# Shaping a helical minibinder for an ArsR-type protein

How do you cover a greasy patch when its rim is crowded with charge? Leucine and phenylalanine side chains invite burial, but neighbouring arginines, lysines and carboxylates need either water or a suitable partner. That is the problem posed by our target, an HTH arsR-type domain-containing protein from Intestinibaculum porci.

Here is the target sequence: MDRLVCKAIADSPDDLVKTIRQQINISSQKFSVYRNRLKEKGLIDTSRFGKVSFILPRFKEFIILQYELDAL

And here is our 93-residue starting binder: SIKKYLEKIEKLLKKLKKSKDPKEIKKLFKEIIKNFKKIKKYVSKIELRRANEVIEGFEEALSFMARQPLSKYSIEIYVEVALKLVKVLRKSQ

Backbone model:
């Protein structure tokens, strides 16, 4: 699930929590659990209300590359 | 040969995974970038794009570390993705 949430964040065009939750079809309560876990791991920035993004902007390309390599 | 560079990159990545010293981590990032750049002339067009994405990501992380340390979990993901690329490149030999 953490990987699925990371991929949804990486694919997001607008960093909106609402859009990301819709993409993976999870409740706001479940999303909060994963968001807090990723924040504690130092991977995401949650400082903007209703938004989530990676602390390192190119990190999303790494997540996308990871999925590409796994599909080979 | 590309095999020699891939072996070196793999050893550097395994050392990076275990390191807790910020100075050593920065040095390993630099060495990994250097060796990935050397494989660029041996690879196909799609492999070059993938190598460039890894190089650019490592360079961003290195620049970030001039201001703040990377989290352990971020480093683990950098290592995991780079090792997956090394594995794919070995299979194409």
């Amino acid at each position: 699930m953490d990987r699925l949430v990371c991929k949804a964040i990486a694919d997001s065009p607008d960093d909106l929590v609402k859009t990301i939750r819709q993409q993976i079809n999870i409740s706001s309560q479940k999303f909060s659990v994963y968001r807090n876990r990723l924040k504690e791991k130092g991977l995401i920035d949650t400082s903007r209300f209703g938004k989530v993004s990676f602390i390192l902007p190119r990190f999303k390309e790494f997540i996308i590359l990871q999925y590409e390599l796994d599909a080979l | 040969s590309i095999k020699k560079y891939l072996e070196k990159i793999e050893k550097l990545l395994k050392k990076l995974k275990k390191s807790k010293d910020p100075k050593e981590i920065k040095k390993l990032f630099k060495e990994i970038i250097k060796n990935f750049k050397k494989i660029k002339k041996y690879v196909s067009k799609i492999e070059l794009r993938r190598a460039n994405e890894v190089i650019e990501g490592f360079e961003e992380a290195l620049s970030f570390m001039a201001r703040q340390p990377l989290s352990k979990y971020s480093i683990e993901i950098y290592v995991e993705v780079a090792l997956k690329l090394v594995k794919v490149l070995r299979k194409s030999q």

Every structure and binding verdict here is a computed prediction, untested by experiment.

The binder approaches mainly with its third and fourth helices, covering the target's Leu43, Leu56, Phe59, Phe62, Leu65 and Leu69. A script picks the replacements, and we compare each variant with the parent sequence, meaning the best design so far.

## 1. E60W

With E60W, the model finds the binder about as likely to bind as before. Glu60, in helix 3, lies against the target's Leu56 and Arg58 and hydrogen-bonds to the Arg58 backbone. Tryptophan gives up that bond and rests on Pro57 and Arg58. Added nonpolar surface may offset the lost polar contact. We keep the parent sequence.

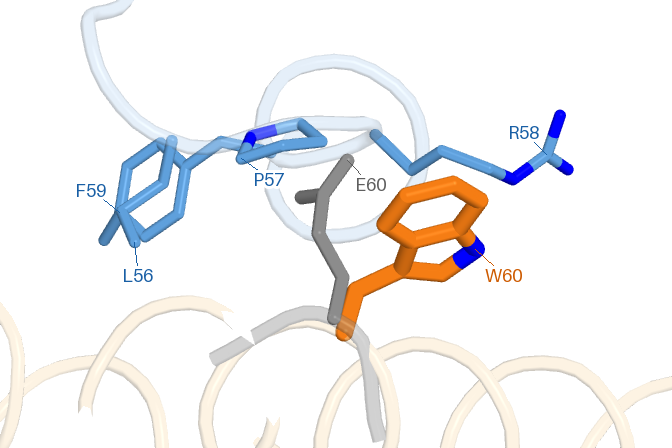
E60W beside target Leu56, Pro57, Arg58 and Phe59, with the old side chain gray, the new one orange and target residues blue. Only one of the repeated predictions is pictured each time, with dashes for its possible hydrogen bonds; the description keeps to bonds found in a majority of the models.

## 2. Y73S+S74M

Y73S+S74M makes binding more likely, by the model. In helix 4, position 73 touches the target's Lys41 as either tyrosine or serine. Ser74 only grazes the target's Gly42, Leu43 and Phe59, whereas methionine settles against them and reaches Leu56. A flexible, nonpolar chain plausibly fills this hydrophobic space, though we cannot separate the two replacements. This variant becomes the parent sequence.

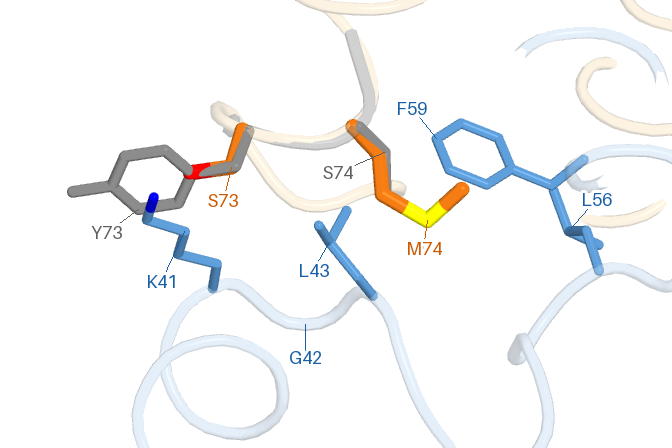
Y73S+S74M with target Lys41, Gly42, Leu43, Leu56 and Phe59.

## 3. F58W+Y78F

F58W+Y78F leaves the predicted likelihood of binding essentially unchanged. Binder position 58 meets the target's Phe62 with either ring. At position 78, in helix 4, phenylalanine keeps tyrosine's contacts with target Phe59 and Phe62 and adds Leu56. Aromatic replaces aromatic, which may explain why little changes. Neither replacement is kept.

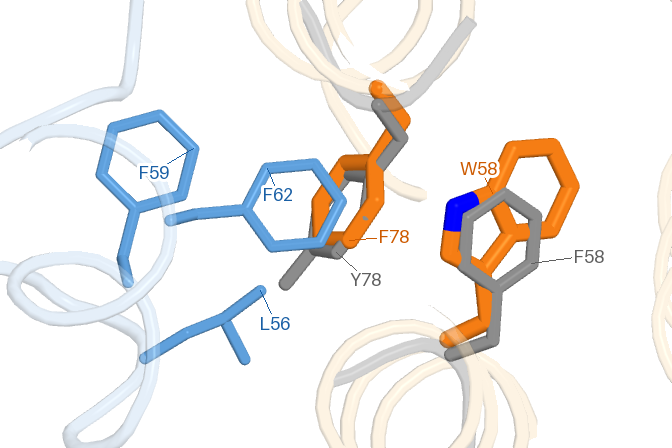
F58W+Y78F with target Leu56, Phe59 and Phe62.

## 4. A61R

The model rates A61R less likely to bind. Ala61, in helix 3, just brushes the target's Leu56. Arginine makes fuller contact there, but binder Met74 loses Leu56, binder Arg50 loses Leu69, and binder Ser71 loses its hydrogen bond to the target's Lys41 backbone. A long, charged chain seems to disturb its neighbours, so alanine stays.

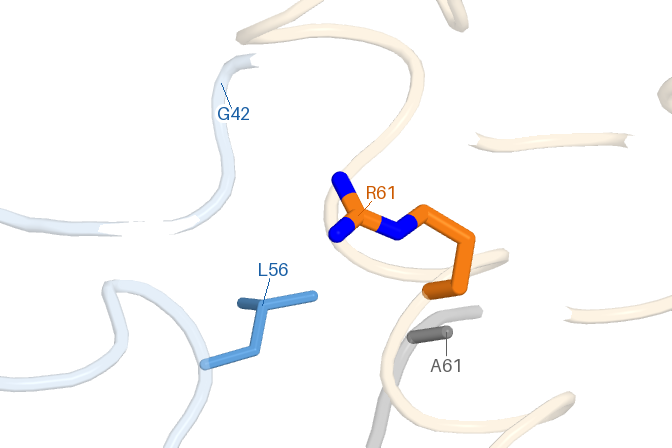
A61R near target Gly42 and Leu56.

## 5. V54A

V54A is neither more nor less likely to bind, by the model. Val54, in helix 3, leans on the target's Phe62, which alanine scarcely reaches. Apparently valine's contact contributes little in this setting. The parent sequence stands.

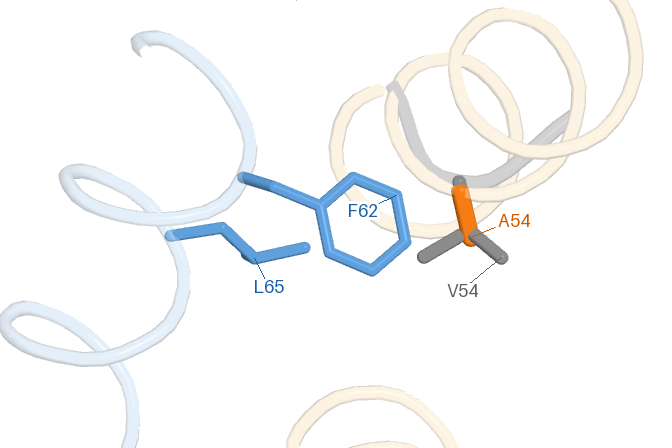
V54A near target Phe62 and Leu65.

## 6. R50E

R50E lowers the modelled likelihood of binding. Arg50, in helix 3, does two jobs: its chain lies along the target's Leu65 and Leu69, and its tip forms a salt bridge with Glu68. Glutamate keeps only Leu65. A shorter, negative side chain is probably a poor neighbour for Glu68, and a salt bridge gained between binder Glu80 and target Arg3 does not compensate. We retain arginine.

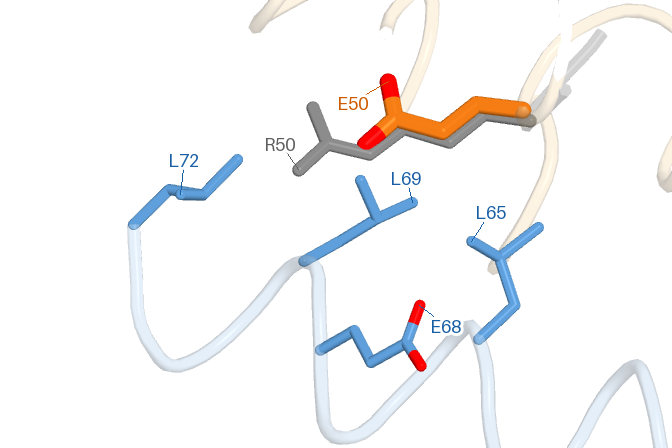
R50E with target Leu65, Glu68, Leu69 and Leu72.

## 7. F64N

For F64N, the predicted chance of binding holds about level. Phe64, in helix 3, covers the target's Ile55 and Leu56, while the smaller, polar asparagine touches only Leu56. The ring therefore looks dispensable, but removing it brings no gain, and we leave it in.

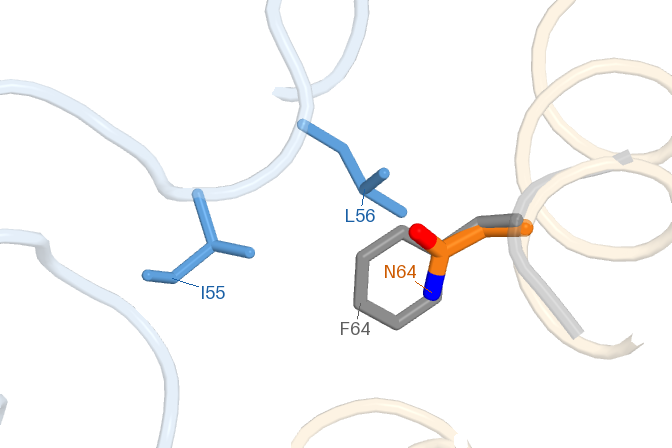
F64N beside target Ile55 and Leu56.

## 8. E53P+Y78W

E53P+Y78W comes out less likely to bind in the model. Binder Glu53 forms a salt bridge with the target's Arg58, though it also sits near the like-charged Glu61. Proline loses the bridge and removes a backbone hydrogen-bond donor from helix 3. Binder Trp78 adds target Leu56 to Phe59 and Phe62, but elsewhere binder Arg49 loses target Glu68, and binder Arg50 and Leu85 lose Leu69. Helix strain, excess bulk or both could be responsible. We discard the pair.

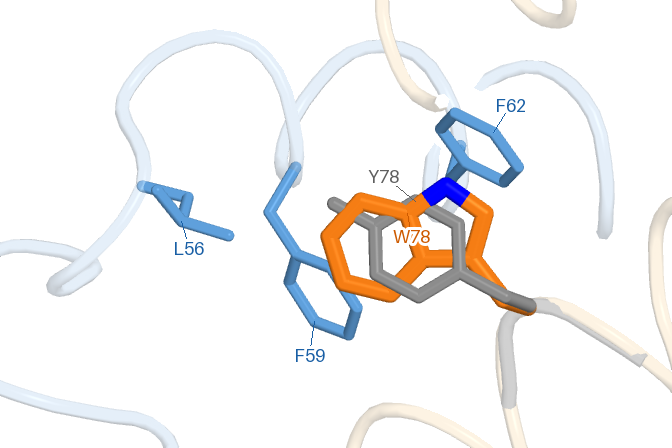
Y78W with target Leu56, Phe59 and Phe62.

## 9. R50P+M74D

With R50P+M74D, the model considers binding far less likely. It cannot place the binder reliably, so we have no new contacts to read. Proline removes the arginine that pairs with target Glu68 and may distort helix 3. Aspartate puts a charge where methionine nestles among target Leu43, Leu56 and Phe59. Either could be costly, and neither goes forward.

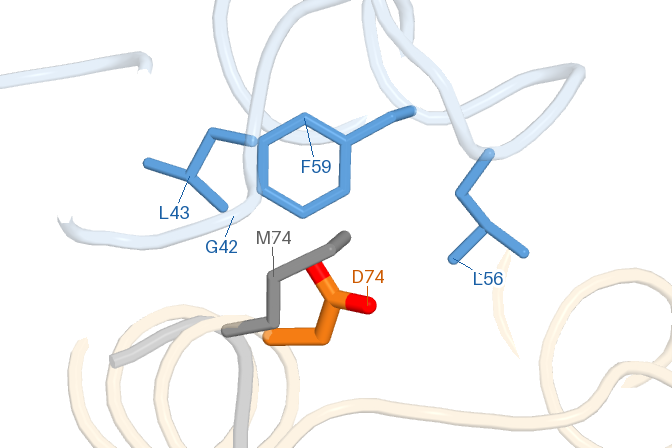
M74D with target Gly42, Leu43, Leu56 and Phe59.

## 10. R49H+E60L

Binding becomes less likely with R49H+E60L, the model says. Arg49, in helix 3, forms a salt bridge with the target's Glu68; histidine finds no lasting contact, and binder Arg50 loses its own bridge to Glu68 as well. Binder Leu60 still touches target Arg58 but loses the backbone hydrogen bond and Leu56. Since tryptophan gives up that bond without penalty, I suspect the lost salt bridges, though this pair cannot prove it. The parent sequence remains.

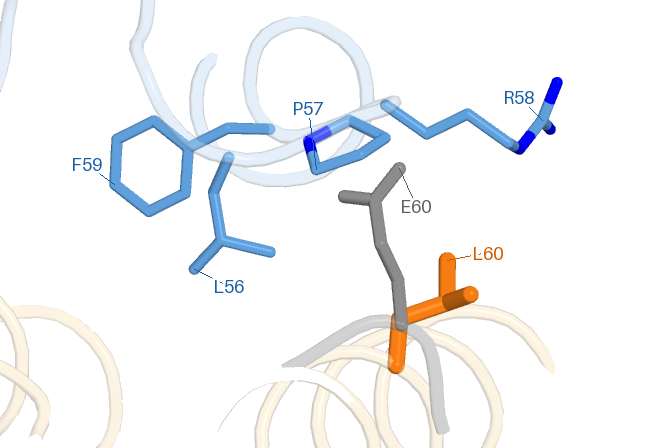
E60L beside target Leu56, Pro57, Arg58 and Phe59.

## 11. V88R

V88R makes no real difference to how likely the model finds binding. Late in helix 4, both valine and arginine touch the target's last residue, Leu72. Presumably arginine's hydrocarbon stem supplies the contact while its charge stays in water. We do not adopt it.

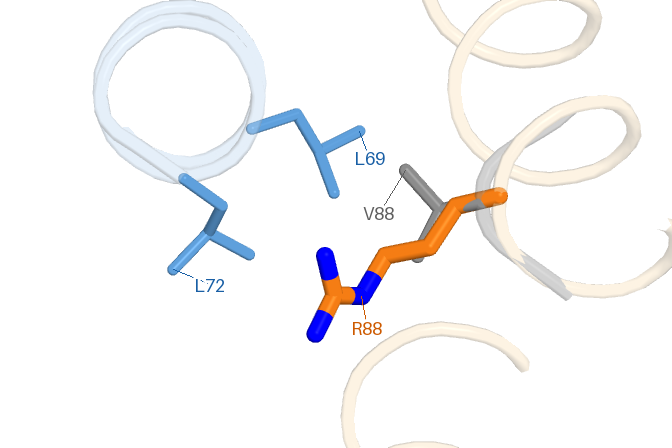
V88R near target Leu69 and Leu72.

## 12. Y78V

Y78V yields a binder that is more likely to bind, by the model. Valine keeps tyrosine's contacts with the target's Phe59 and Phe62. Meanwhile, in the binder's loop, Leu70 gains contact with target Leu56, and Ser71 with Gly42. A compact side chain may let the surfaces sit closer, which would fit the lack of benefit from larger rings. This is our new parent sequence.

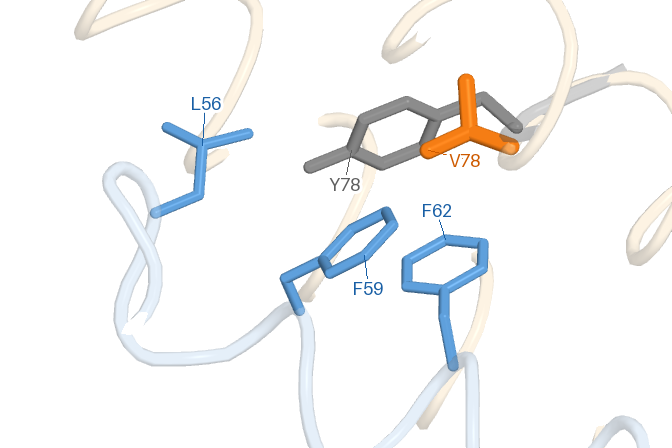
Y78V with target Leu56, Phe59 and Phe62.

## 13. V54I+V88K

V54I+V88K raises the predicted likelihood of binding. In this parent sequence, Val54 only skims the target's Phe62 and Leu65; isoleucine sits firmly against both, and binder Arg50 now also lies along target Glu68. Binder Lys88 keeps the contact with target Leu72. Because arginine at 88 makes no difference, isoleucine is the likelier contributor, but neither replacement is tested alone. We carry both forward.

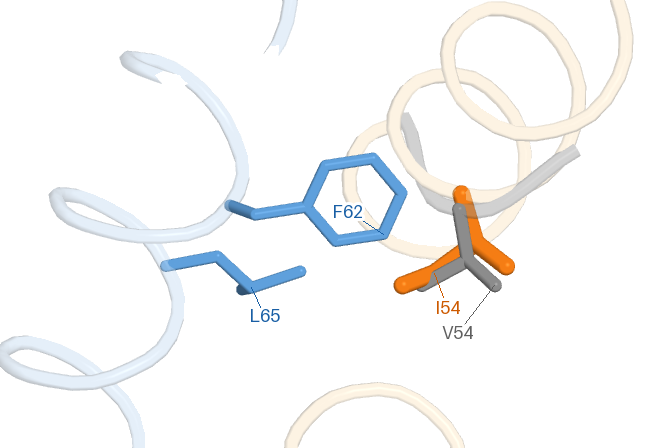
V54I near target Phe62 and Leu65.

## 14. V78A

The model judges V78A less likely to bind. Valine touches the target's Phe59 and Phe62, whereas alanine loses the first and hardly reaches the second. Trimming this far probably leaves a gap against the rings, so valine stays.

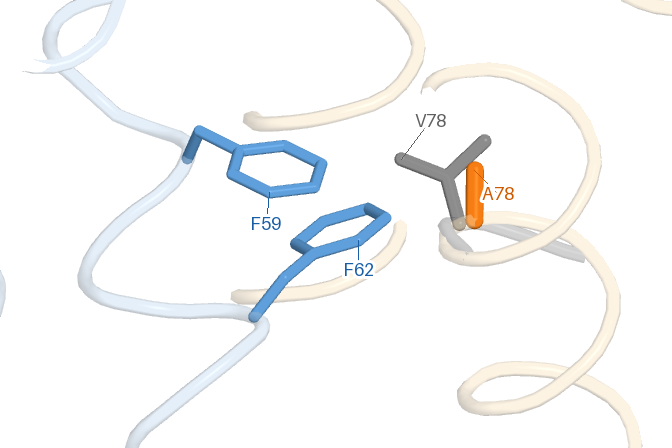
V78A with target Phe59 and Phe62.

## 15. R50N+F64Y

R50N+F64Y is much less likely to bind, by the model. Binder Asn50 makes no stable contact where arginine engages target Leu65, Glu68 and Leu69. The binder shifts, and its Tyr64 meets target Arg58 instead of Ile55 and Leu56. Binder Arg49 loses target Glu68, and binder Ile54 loses Phe62. Our earlier single replacements point toward position 50, although tyrosine may share the blame. We keep neither.

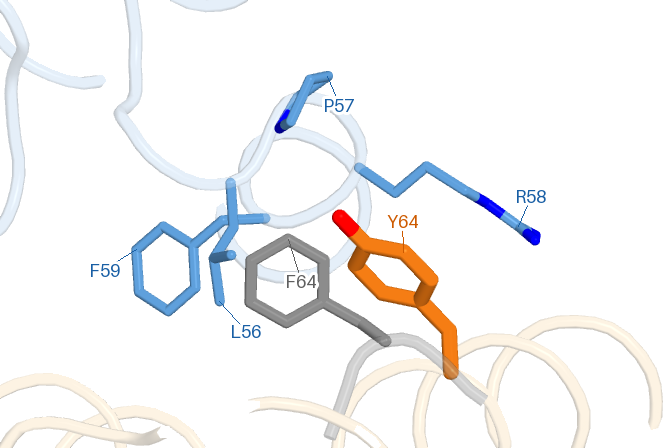
F64Y with target Leu56, Pro57, Arg58 and Phe59, the old binder overlaid on the new pose.

## 16. A61E+I77M

For A61E+I77M, the modelled likelihood of binding falls sharply. In place of alanine's light touch on target Leu56, the new glutamate forms a salt bridge with target Arg58 and meets Leu65, but also lies against the target's own Glu61. In helix 4, Ile77 touches target Leu43 and Phe59; methionine keeps only Phe59. Binder Arg49 loses its bridge to target Glu68, and binder Arg50 slides toward Leu72. Crowding at binder position 61 would echo the arginine variant, but the effects are entangled. The pair is dropped.

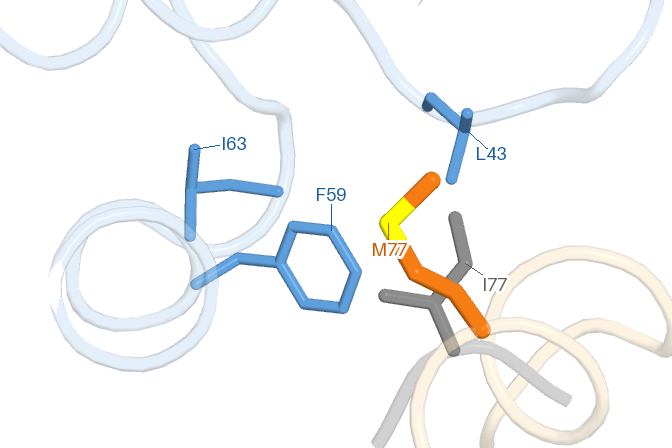
I77M with target Leu43, Phe59 and Ile63.

## What this target wants

Our best design is variant 13, which carries V54I+Y73S+S74M+Y78V+V88K. By the model, it is far more likely to bind than the starting binder, and its interface is predicted with confidence.

Its sequence is: SIKKYLEKIEKLLKKLKKSKDPKEIKKLFKEIIKNFKKIKKYVSKIELRRANEIIEGFEEALSFMARQPLSKSMIEIVVEVALKLVKKLRKSQ

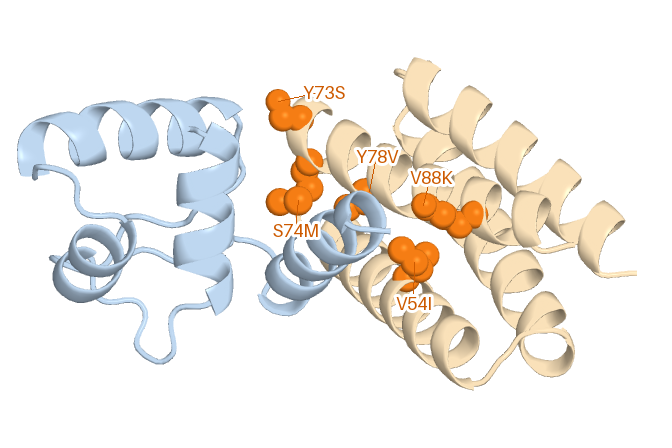
The final complex, with the target pale blue, the binder pale orange and side chains that differ from the start as orange spheres.

The predictions favor nonpolar side chains of well-matched size in the centre. Binder Met74 and Ile77 cover target Leu43 and Phe59, Val78 spans Phe59 and Phe62, and Ile54 meets Phe62 and Leu65. Position 78 gives the clearest lesson, since valine does better than either tyrosine or alanine. Binder Phe58, Val81 and Leu85 extend this surface across target Phe62, Leu65 and Leu69, though none is tested alone.

At the rim, the predictions favor arginines at binder positions 49 and 50, facing target Glu68, with the firmer evidence for Arg50. Binder positions 60, 64 and 88 each tolerate a very different side chain.

They argue against an acid at binder position 50 and long, charged chains at 61. More tentatively, because these come in paired replacements, they also disfavor proline in helix 3 and a charge at 74.